Side-chain replacements in a nanobody against a phage gp6-like head-tail connector protein

The target was the phage gp6-like head-tail connector protein from Gammaproteobacteria, with the sequence: MSDYITLDLAKSHLRVLHARDDSYIELLIKAALKAVRNYIDRDFAEVQLKWGVPSDVLPEDLIFAALLIIGDMYQNRAAQTDAALFINIACERLMGPYVKKGVK

The starting nanobody, numbered sequentially rather than by an antibody scheme, was: QLQLVESGGGLVQAGGSMRLSCAASGSVTYYASGWHRQAPGKQRELVAAILDEDTHNDDSVKGRFTISRDNTKNTVYLQMNSLKVEDTAVYYCARIVIERRDYELYWGQGTQVTVSS

This is the structural model for those sequences.
């Protein structure tokens, strides 16, 4: 299985130096990549073909969007009020060029 | 709107077992789930999480607590064994629901777990 975002990269982004949350962060990587895939409404294989990148790579814009989402999810692991997490404007701008257009 | 309702809490003696349930009212297709706890005077902390077949347990409960889910009942469980007095807390379930345009974090109301010596 392709690993578009390594645990080390995610931990570097999060500035996490301990290993206590490693399995949680790996879970968040999967969730964030799913969120990116759902937002753009394209399989990653289609992105790779259309933008001409190798099959084990995603455009850096999408990687960075996923990292921002991981950050949001990880920061909210502590007790907070019933605040919704939203895809922020930076994520929308990073993912926008890859969003599948309606055919009608 | 998703509502999460915890149940199964209460009083239990140390060494005992208890199962918490977190039922969701609403239709969801993909989500990560977690159990958090907050002891008096402490910050809420993640205890366990599940997404697909992958699970995470905090070191303090590893080997004693098991998170699981039943998608047919839209319910996530926390099986707690070998309970200790320090496990006394209000337990909250949480879900990160991953939608096409958004992802949202939902919290339950909490259920009290009290472990007596």
């Amino acid at each position: 299985m392709s690993d578009y975002i390594t645990l080390d990269l995610a931990k570097s982004h999060l500035r996490v130096l301990h290993a206590r949350d490693d399995s949680y962060i790996e879970l968040l990587i999967k969730a964030a990549l799913k969120a990116v895939r759902n937002y753009i409404d394209r399989d990653f294989a289609e992105v790779q073909l259309k933008w001409g990148v190798p099959s084990d790579v995603l455009p850096e814009d999408l990687i960075f969007a996923a990292l921002l989402i991981i950050g949001d999810m990880y920061q909210n692991r502590a007790a907070q009020t019933d605040a919704a997490l939203f895809i922020n404007i930076a994520c929308e701008r990073l993912m926008g060029p890859y969003v599948k257009k309606g055919v009608k | 709107q998703l509502q999460l309702v915890e149940s199964g809490g209460g009083l239990v003696q140390a060494g005992g077992s208890m199962r918490l349930s977190c039922a969701a009212s609403g239709s969801v297709t993909y989500y990560a789930s977690g159990w958090h706890r907050q002891a008096p005077g402490k910050q809420r902390e993640l205890v366990a999480a599940i997404l697909d077949e992958d699970t995470h347990n905090d070191d303090s409960v590893k080997g004693r607590f098991t998170i699981s889910r039943d998608n047919t009942k839209n319910t996530v469980y926390l099986q707690m064994n070998s309970l200790k007095v320090e496990d006394t807390a209000v337990y909250y379930c949480a879900r990160i629901v991953i939608e096409r345009r958004d992802y949202e974090l939902y919290w339950g109301q909490g259920t009290q777990v009290t472990v007596s010596s």

All structures and binding outcomes were computational predictions, and none was measured.

The first variant carried threonine in place of Glu99, a CDR3 residue that only grazed the target's Asn38. Its predicted affinity was far lower than that of the parent, the best design so far. No reliable complex was obtained, and the glutamate's slight contact did not explain the loss.

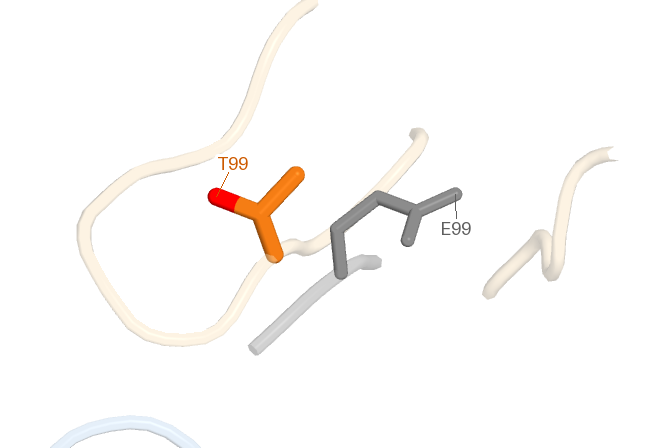
Threonine (orange) in place of Glu99 (gray), with no target residue (blue in other close-ups) near enough to be drawn. Throughout, dashed lines are the polar contacts of just the one model drawn; the text follows the consensus of the predictions, so the two can differ.

Histidine in place of Asp52 in CDR2 was combined with aspartate in place of Tyr103 in CDR3. Asp52 had formed a salt bridge with target Lys30, while Tyr103 lay against target Ile69, Asp72, Met73, Leu85 and Ile87 and hydrogen-bonded to Asp72. The pair was predicted to be strongly deleterious. The nanobody could not be placed with confidence. A carboxylate beside Asp72 may have been repelled, although the lost salt bridge could also have mattered.

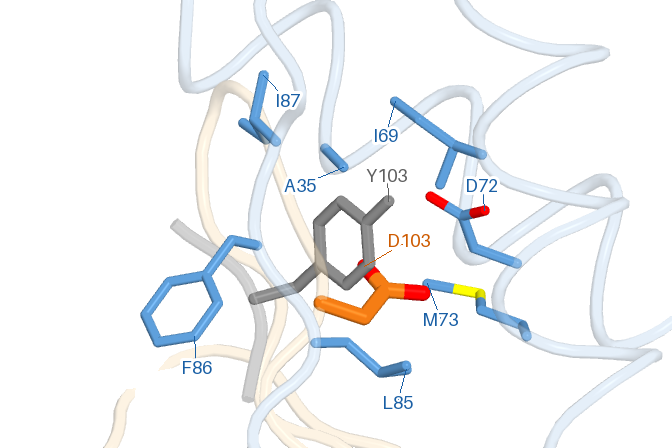
Aspartate in place of Tyr103, overlaid on the parent's pose near target Ile69, Asp72 and Met73.

In CDR2, phenylalanine was tried in place of Leu51, which rested on Leu27, Lys30 and Ala31 of a target helix. This variant was expected to be a much weaker binder. Its binding mode was uncertain, possibly because the rigid ring was too large for the space against the helix.

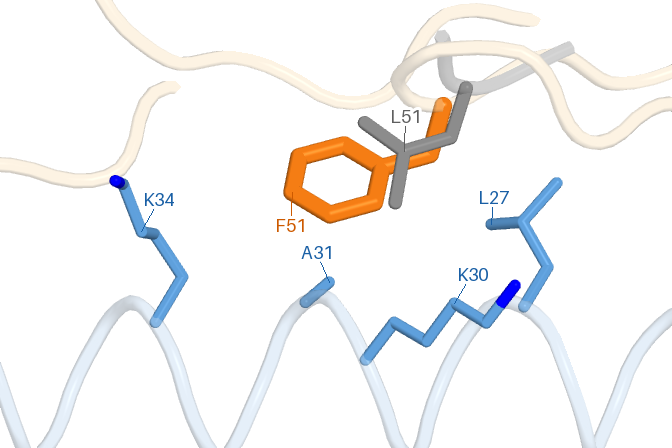
Phenylalanine in place of Leu51, with target Leu27, Lys30, Ala31 and Lys34.

Methionine in place of Ile96 altered a CDR3 contact with the target's Met73. Predicted affinity fell sharply, and no dependable interface emerged. Since both side chains are hydrophobic, the branched shape of isoleucine may have been what suited this site.

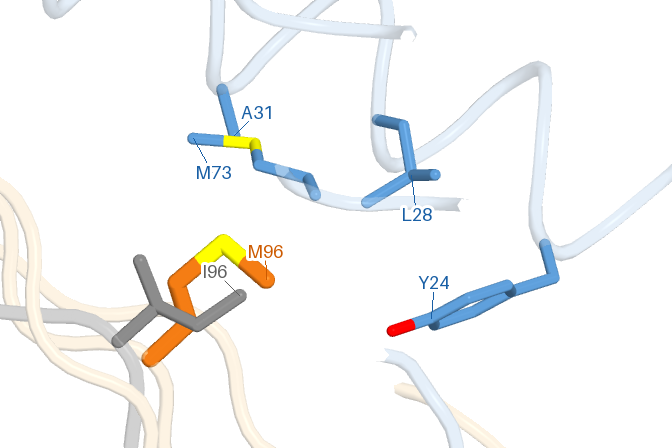
Methionine in place of Ile96, with target Tyr24, Leu28, Ala31 and Met73.

The next variant had serine in place of Thr55, a CDR2 residue in marginal contact with target Ser23. The replacement was expected to hurt considerably. The complex was poorly defined, and the contacts offered no reason why a single methyl group should matter so much.

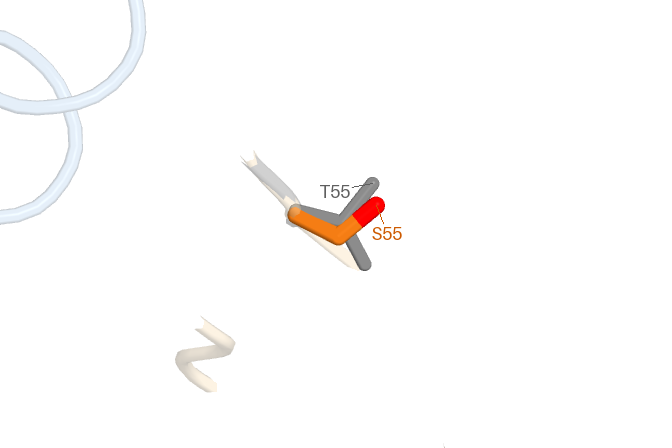
Serine in place of Thr55, overlaid on the parent's pose, with no target residue close enough to be drawn.

Valine in place of Ala49 enlarged a CDR2 side chain that sat against the target's Tyr24. Predicted affinity was much lower. No trustworthy arrangement of the chains was found; the tyrosine ring perhaps left room for little more than a methyl group.

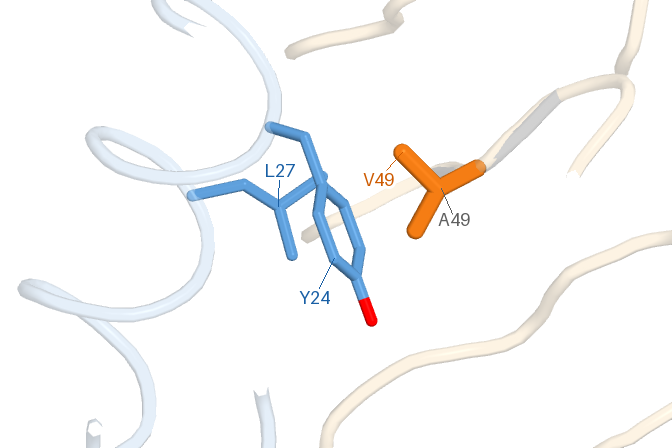
Valine in place of Ala49, superposed on the parent's pose beside target Tyr24 and Leu27.

Two CDR3 replacements came together, phenylalanine in place of Arg101 and leucine in place of Tyr103. The arginine had leaned on target Tyr39 and hydrogen-bonded to it, and the tyrosine had covered the target patch around Ile69, Asp72 and Met73. The combination was predicted to be highly deleterious and gave no reliable structure. Neither new side chain could form a hydrogen bond, a plausible cost at either position.

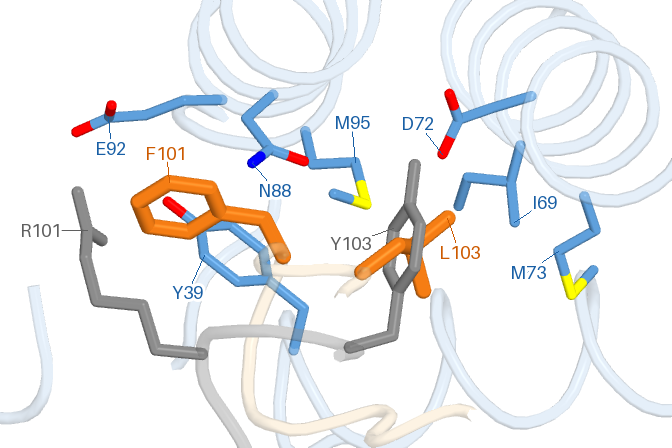
Phenylalanine in place of Arg101 and leucine in place of Tyr103, with target Tyr39, Ile69, Asp72 and Met73.

Another CDR3 pair put tyrosine in place of Arg100 and alanine in place of Arg101. Both arginines had hydrogen-bonded to target Tyr39, Arg100 from backbone to backbone. A far weaker binder was expected, and its position on the target was unresolved. Alanine probably gave up the packing against Tyr39, but its effect could not be separated from that of the new tyrosine.

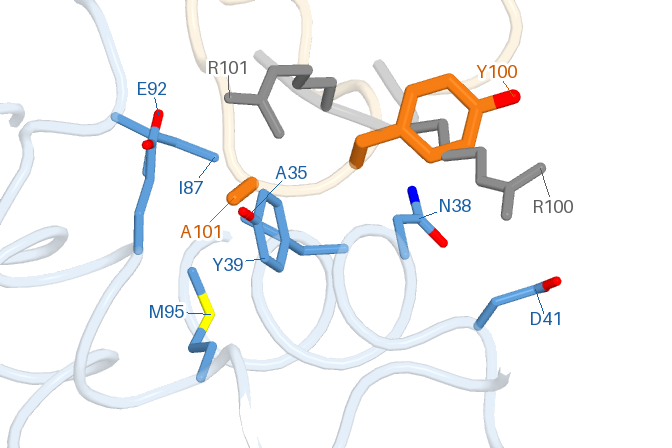
Tyrosine in place of Arg100 and alanine in place of Arg101, overlaid on the parent's pose near target Asn38, Tyr39 and Asp41.

Aspartate in place of Leu51 revisited the CDR2 contact with target Leu27, Lys30 and Ala31. Predicted affinity dropped steeply, with no convincing complex. Despite the nearby lysine, a short charged group was probably a poor match for this largely nonpolar surface. Taken with the phenylalanine variant, this suggested that both size and hydrophobicity mattered here.

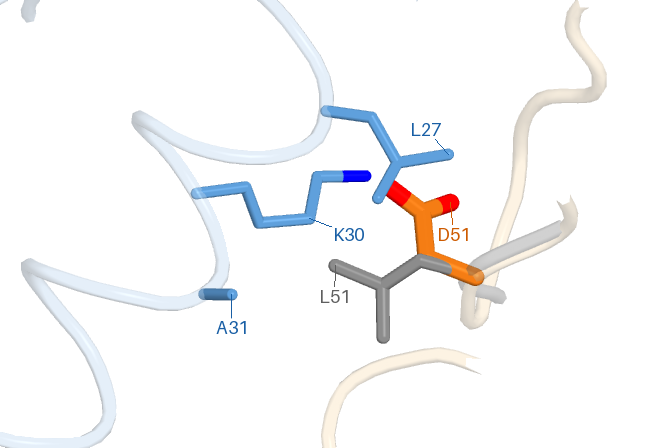
Aspartate in place of Leu51, superposed on the parent's pose beside target Leu27, Lys30 and Ala31.

Threonine was then put in place of Arg101 alone, changing the side chain that packed and hydrogen-bonded with target Tyr39. This was expected to hurt greatly. The new contacts could not be established, but threonine was probably too short to reach the ring as arginine had.

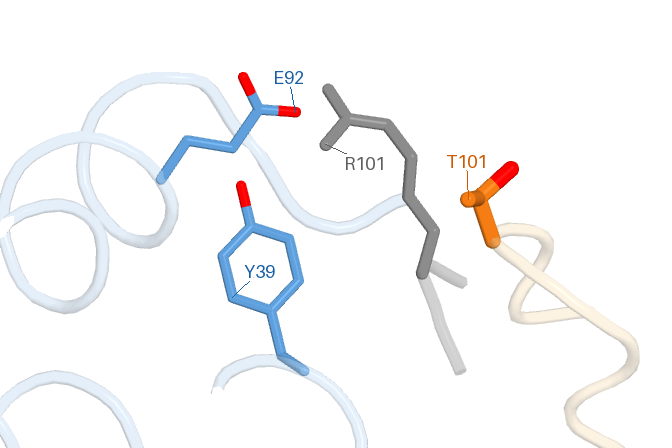
Threonine in place of Arg101, overlaid on the parent's pose near target Tyr39 and Glu92.

Glutamine in place of Arg100 changed the neighbouring residue, whose backbone bonded to that of target Tyr39. Predicted affinity was higher, and this variant became the parent. Glutamine kept the same hydrogen bond, so the contacts did not account for the gain, although a positive charge was evidently dispensable here.

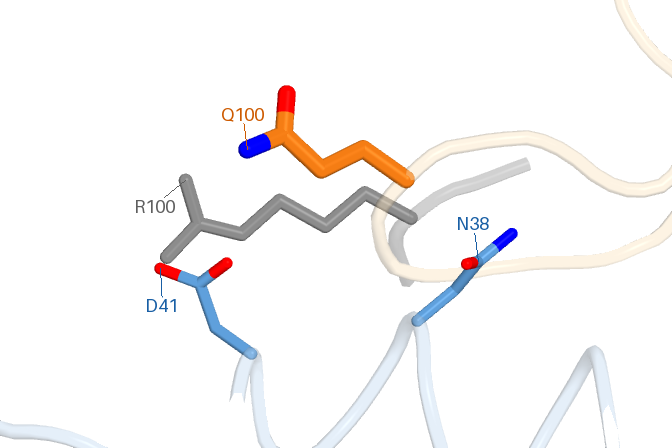
Glutamine in place of Arg100, with target Asn38 and Asp41.

On this parent, proline was tried in place of Ile98, a CDR3 residue lying along target Ala31, Lys34 and Ala35. The replacement was predicted to be severely deleterious and left the binding mode undetermined. Proline restricts the backbone and lacks an amide hydrogen, so it may have distorted the loop as well as reduced packing on the helix.

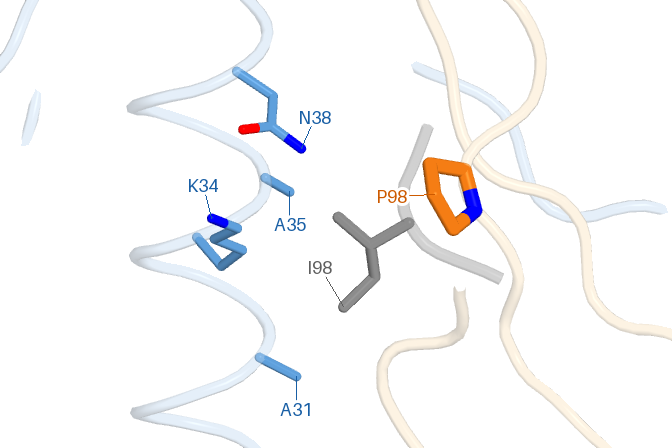
Proline in place of Ile98, superposed on the parent's pose beside target Ala31, Lys34, Ala35 and Asn38.

Tyrosine in place of Asp52 was paired with lysine in place of Tyr103. Asp52 had made the salt bridge to target Lys30, while Tyr103 bonded to target Asp72 amid Ile69, Met73, Leu85, Phe86 and Ile87. The variant was expected to bind much more weakly, and no credible interface was modelled. Any attraction between the new lysine and Asp72 apparently failed to offset the removal of the ring, the salt bridge or both.

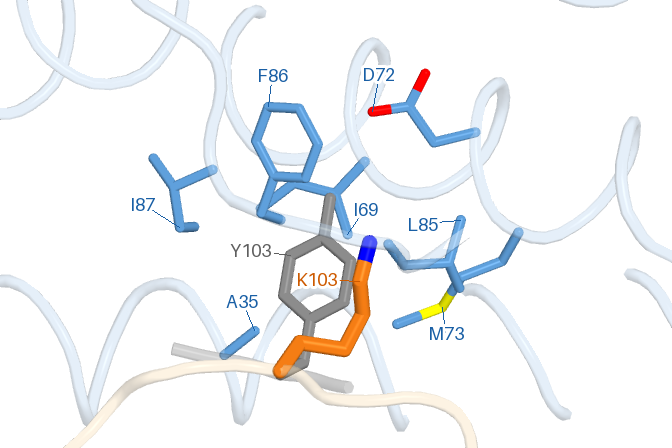
Lysine in place of Tyr103, overlaid on the parent's pose near target Ile69, Asp72, Met73 and Phe86.

Further along CDR3, arginine was put in place of Leu105, which had touched the target's Leu85. The replacement was predicted to be beneficial and was carried forward. Arginine still lay against Leu85 and added a hydrogen bond to the backbone of target Met73, although the nanobody's Gln100 lost its backbone bond to Tyr39. The gain probably came from a side chain that combined a nonpolar stem with a far-reaching hydrogen-bond donor.

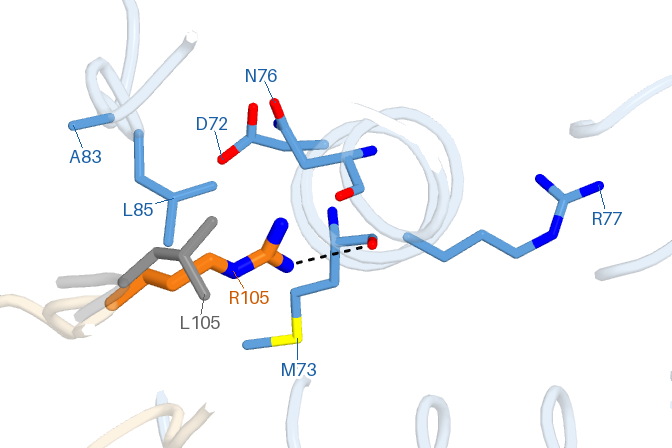
Arginine in place of Leu105, with target Asp72, Met73, Asn76 and Leu85.

Tyrosine in place of Ala32 in CDR1 accompanied tryptophan in place of His56 in CDR2. The alanine had scarcely reached target Leu27, whereas the histidine lay against target Ser23 and Tyr24 and hydrogen-bonded to the serine. Predicted affinity was far below the parent's. The chains could not be confidently fitted together, and either larger ring might have crowded the target helix.

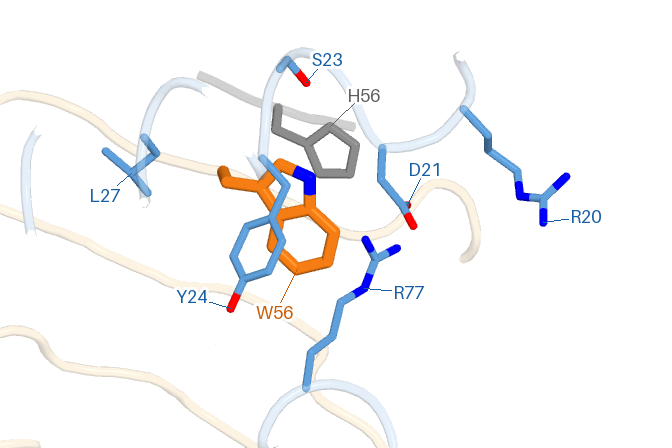
Tryptophan in place of His56, with target Asp21, Ser23, Tyr24 and Leu27.

Isoleucine in place of Ala32 was next combined with tryptophan in place of Asp102 in CDR3. Both old residues had made only glancing contacts, the alanine with target Leu27 and the aspartate with target Tyr39 and Ile87. This variant was expected to be a stronger binder and became the parent.

Ile32 met target Leu28, while Trp102 settled among target Tyr39, Ile69, Asn88, Cys91 and Met95 and hydrogen-bonded to Asn88. Elsewhere, the nanobody's Asp52 lost its salt bridge to Lys30, and its Tyr103 no longer reached Leu85 or Ile87. The added hydrophobic burial presumably outweighed these losses. Tryptophan made the broader contact, but neither replacement was tested alone.

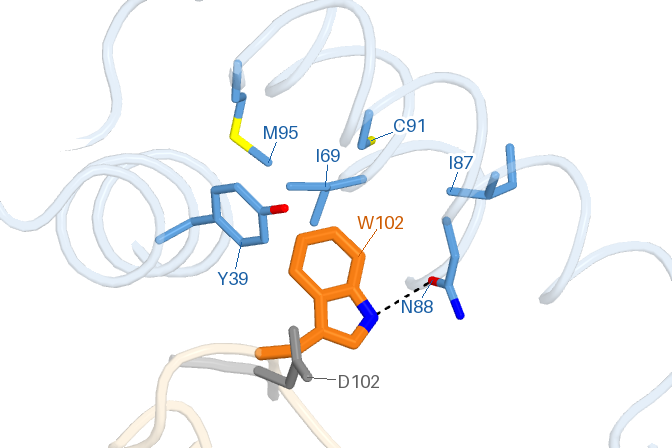
Tryptophan in place of Asp102, with target Tyr39, Ile69, Asn88, Cys91 and Met95.

Leucine in place of Asp54 in CDR2 was tested with histidine in place of Arg105. In the parent, Asp54 touched target Leu27 and formed a salt bridge with Lys30, and Arg105 now bonded to the backbone of target Asp72. Together the replacements were expected to hurt. Leu54 lay against Leu27 and Lys30, and His105 against target Leu85, with neither polar link retained. The nanobody also shifted, gaining framework contacts with target Arg77 and Gln80 while its Trp102 parted from Tyr39 and Ile69. The lost polar links or the displaced tryptophan could each have contributed.

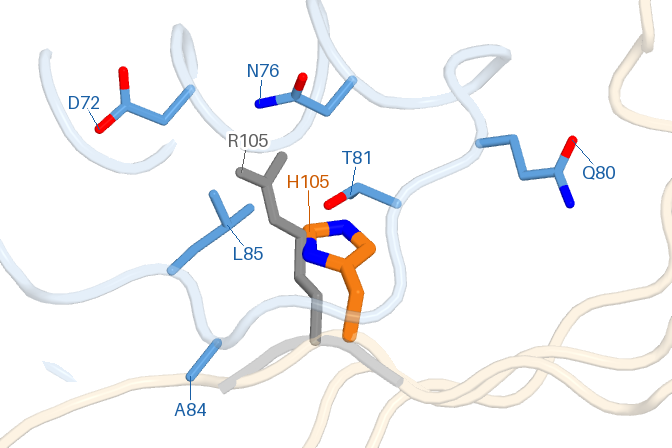
Histidine in place of Arg105, with target Asp72, Asn76, Gln80 and Leu85.

Phenylalanine in place of Tyr103 and asparagine in place of Arg105 changed two residues hydrogen-bonded to target Asp72, of which the tyrosine also contacted Ile69 and Met73. Predicted affinity was much lower. Phe103 rested on target Ile69, Met73 and Leu85, while Asn105 only brushed target Asp82, Ala83 and Leu85. In the shifted complex, the nanobody's Asp52 regained its salt bridge, but its Trp102 lost contact with Tyr39 and Ile69 and its bond to Asn88. The bonds to Asp72, both now absent, may have helped hold CDR3 in position.

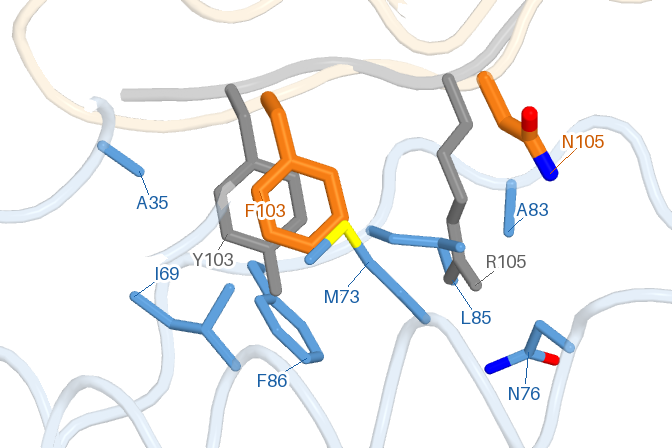
Phenylalanine in place of Tyr103 and asparagine in place of Arg105, with target Ile69, Met73, Ala83 and Leu85.

The best design overall carried Ile32, Gln100, Trp102 and Arg105. Its interface was modelled with confidence, and its predicted affinity was far higher than that of the starting nanobody. Its sequence was: QLQLVESGGGLVQAGGSMRLSCAASGSVTYYISGWHRQAPGKQRELVAAILDEDTHNDDSVKGRFTISRDNTKNTVYLQMNSLKVEDTAVYYCARIVIEQRWYERYWGQGTQVTVSS

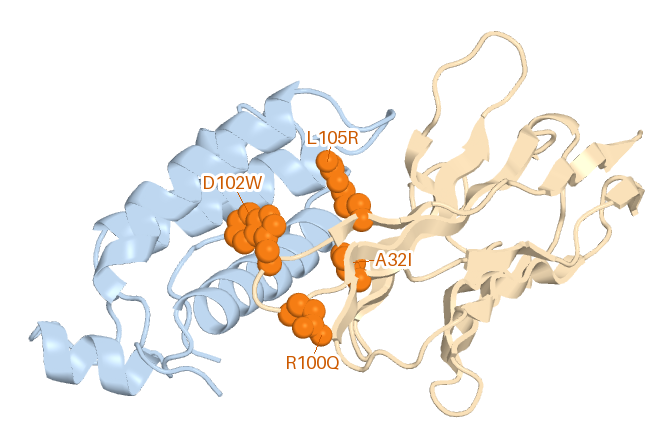
The final complex, with the target in pale blue, the nanobody in pale orange and the side chains that differ from the start as orange spheres.

The predictions favored a binder whose CDR3 combined hydrophobic packing with well-placed hydrogen bonds. This meant tryptophan at 102 among target Tyr39, Ile69, Asn88, Cys91 and Met95, tyrosine at 103 bonded to target Asp72, and arginine at 105 reaching the target backbone. Arginine at 101 was preferred against target Tyr39, and glutamine over arginine at 100. Along the target helices, the favored design used aliphatic residues of matching size: Ile96 on Met73, Ile98 on Ala31, Lys34 and Ala35, Leu51 on Leu27 and Lys30, the small Ala49 on Tyr24, and Ile32, introduced with the tryptophan, on Leu28. It also retained Asp54 and His56 as polar partners for target Lys30 and Ser23.

The predictions disfavored added bulk at nanobody positions 49 and 51, a negative charge at 51, methionine at 96, proline at 98 and a short side chain at 101. Every variant lacking Tyr103 had much lower predicted affinity, although each carried a second replacement. Light contact did not guarantee that a position was free to vary, since the replacements at Glu99 and Thr55 were both predicted to be strongly deleterious.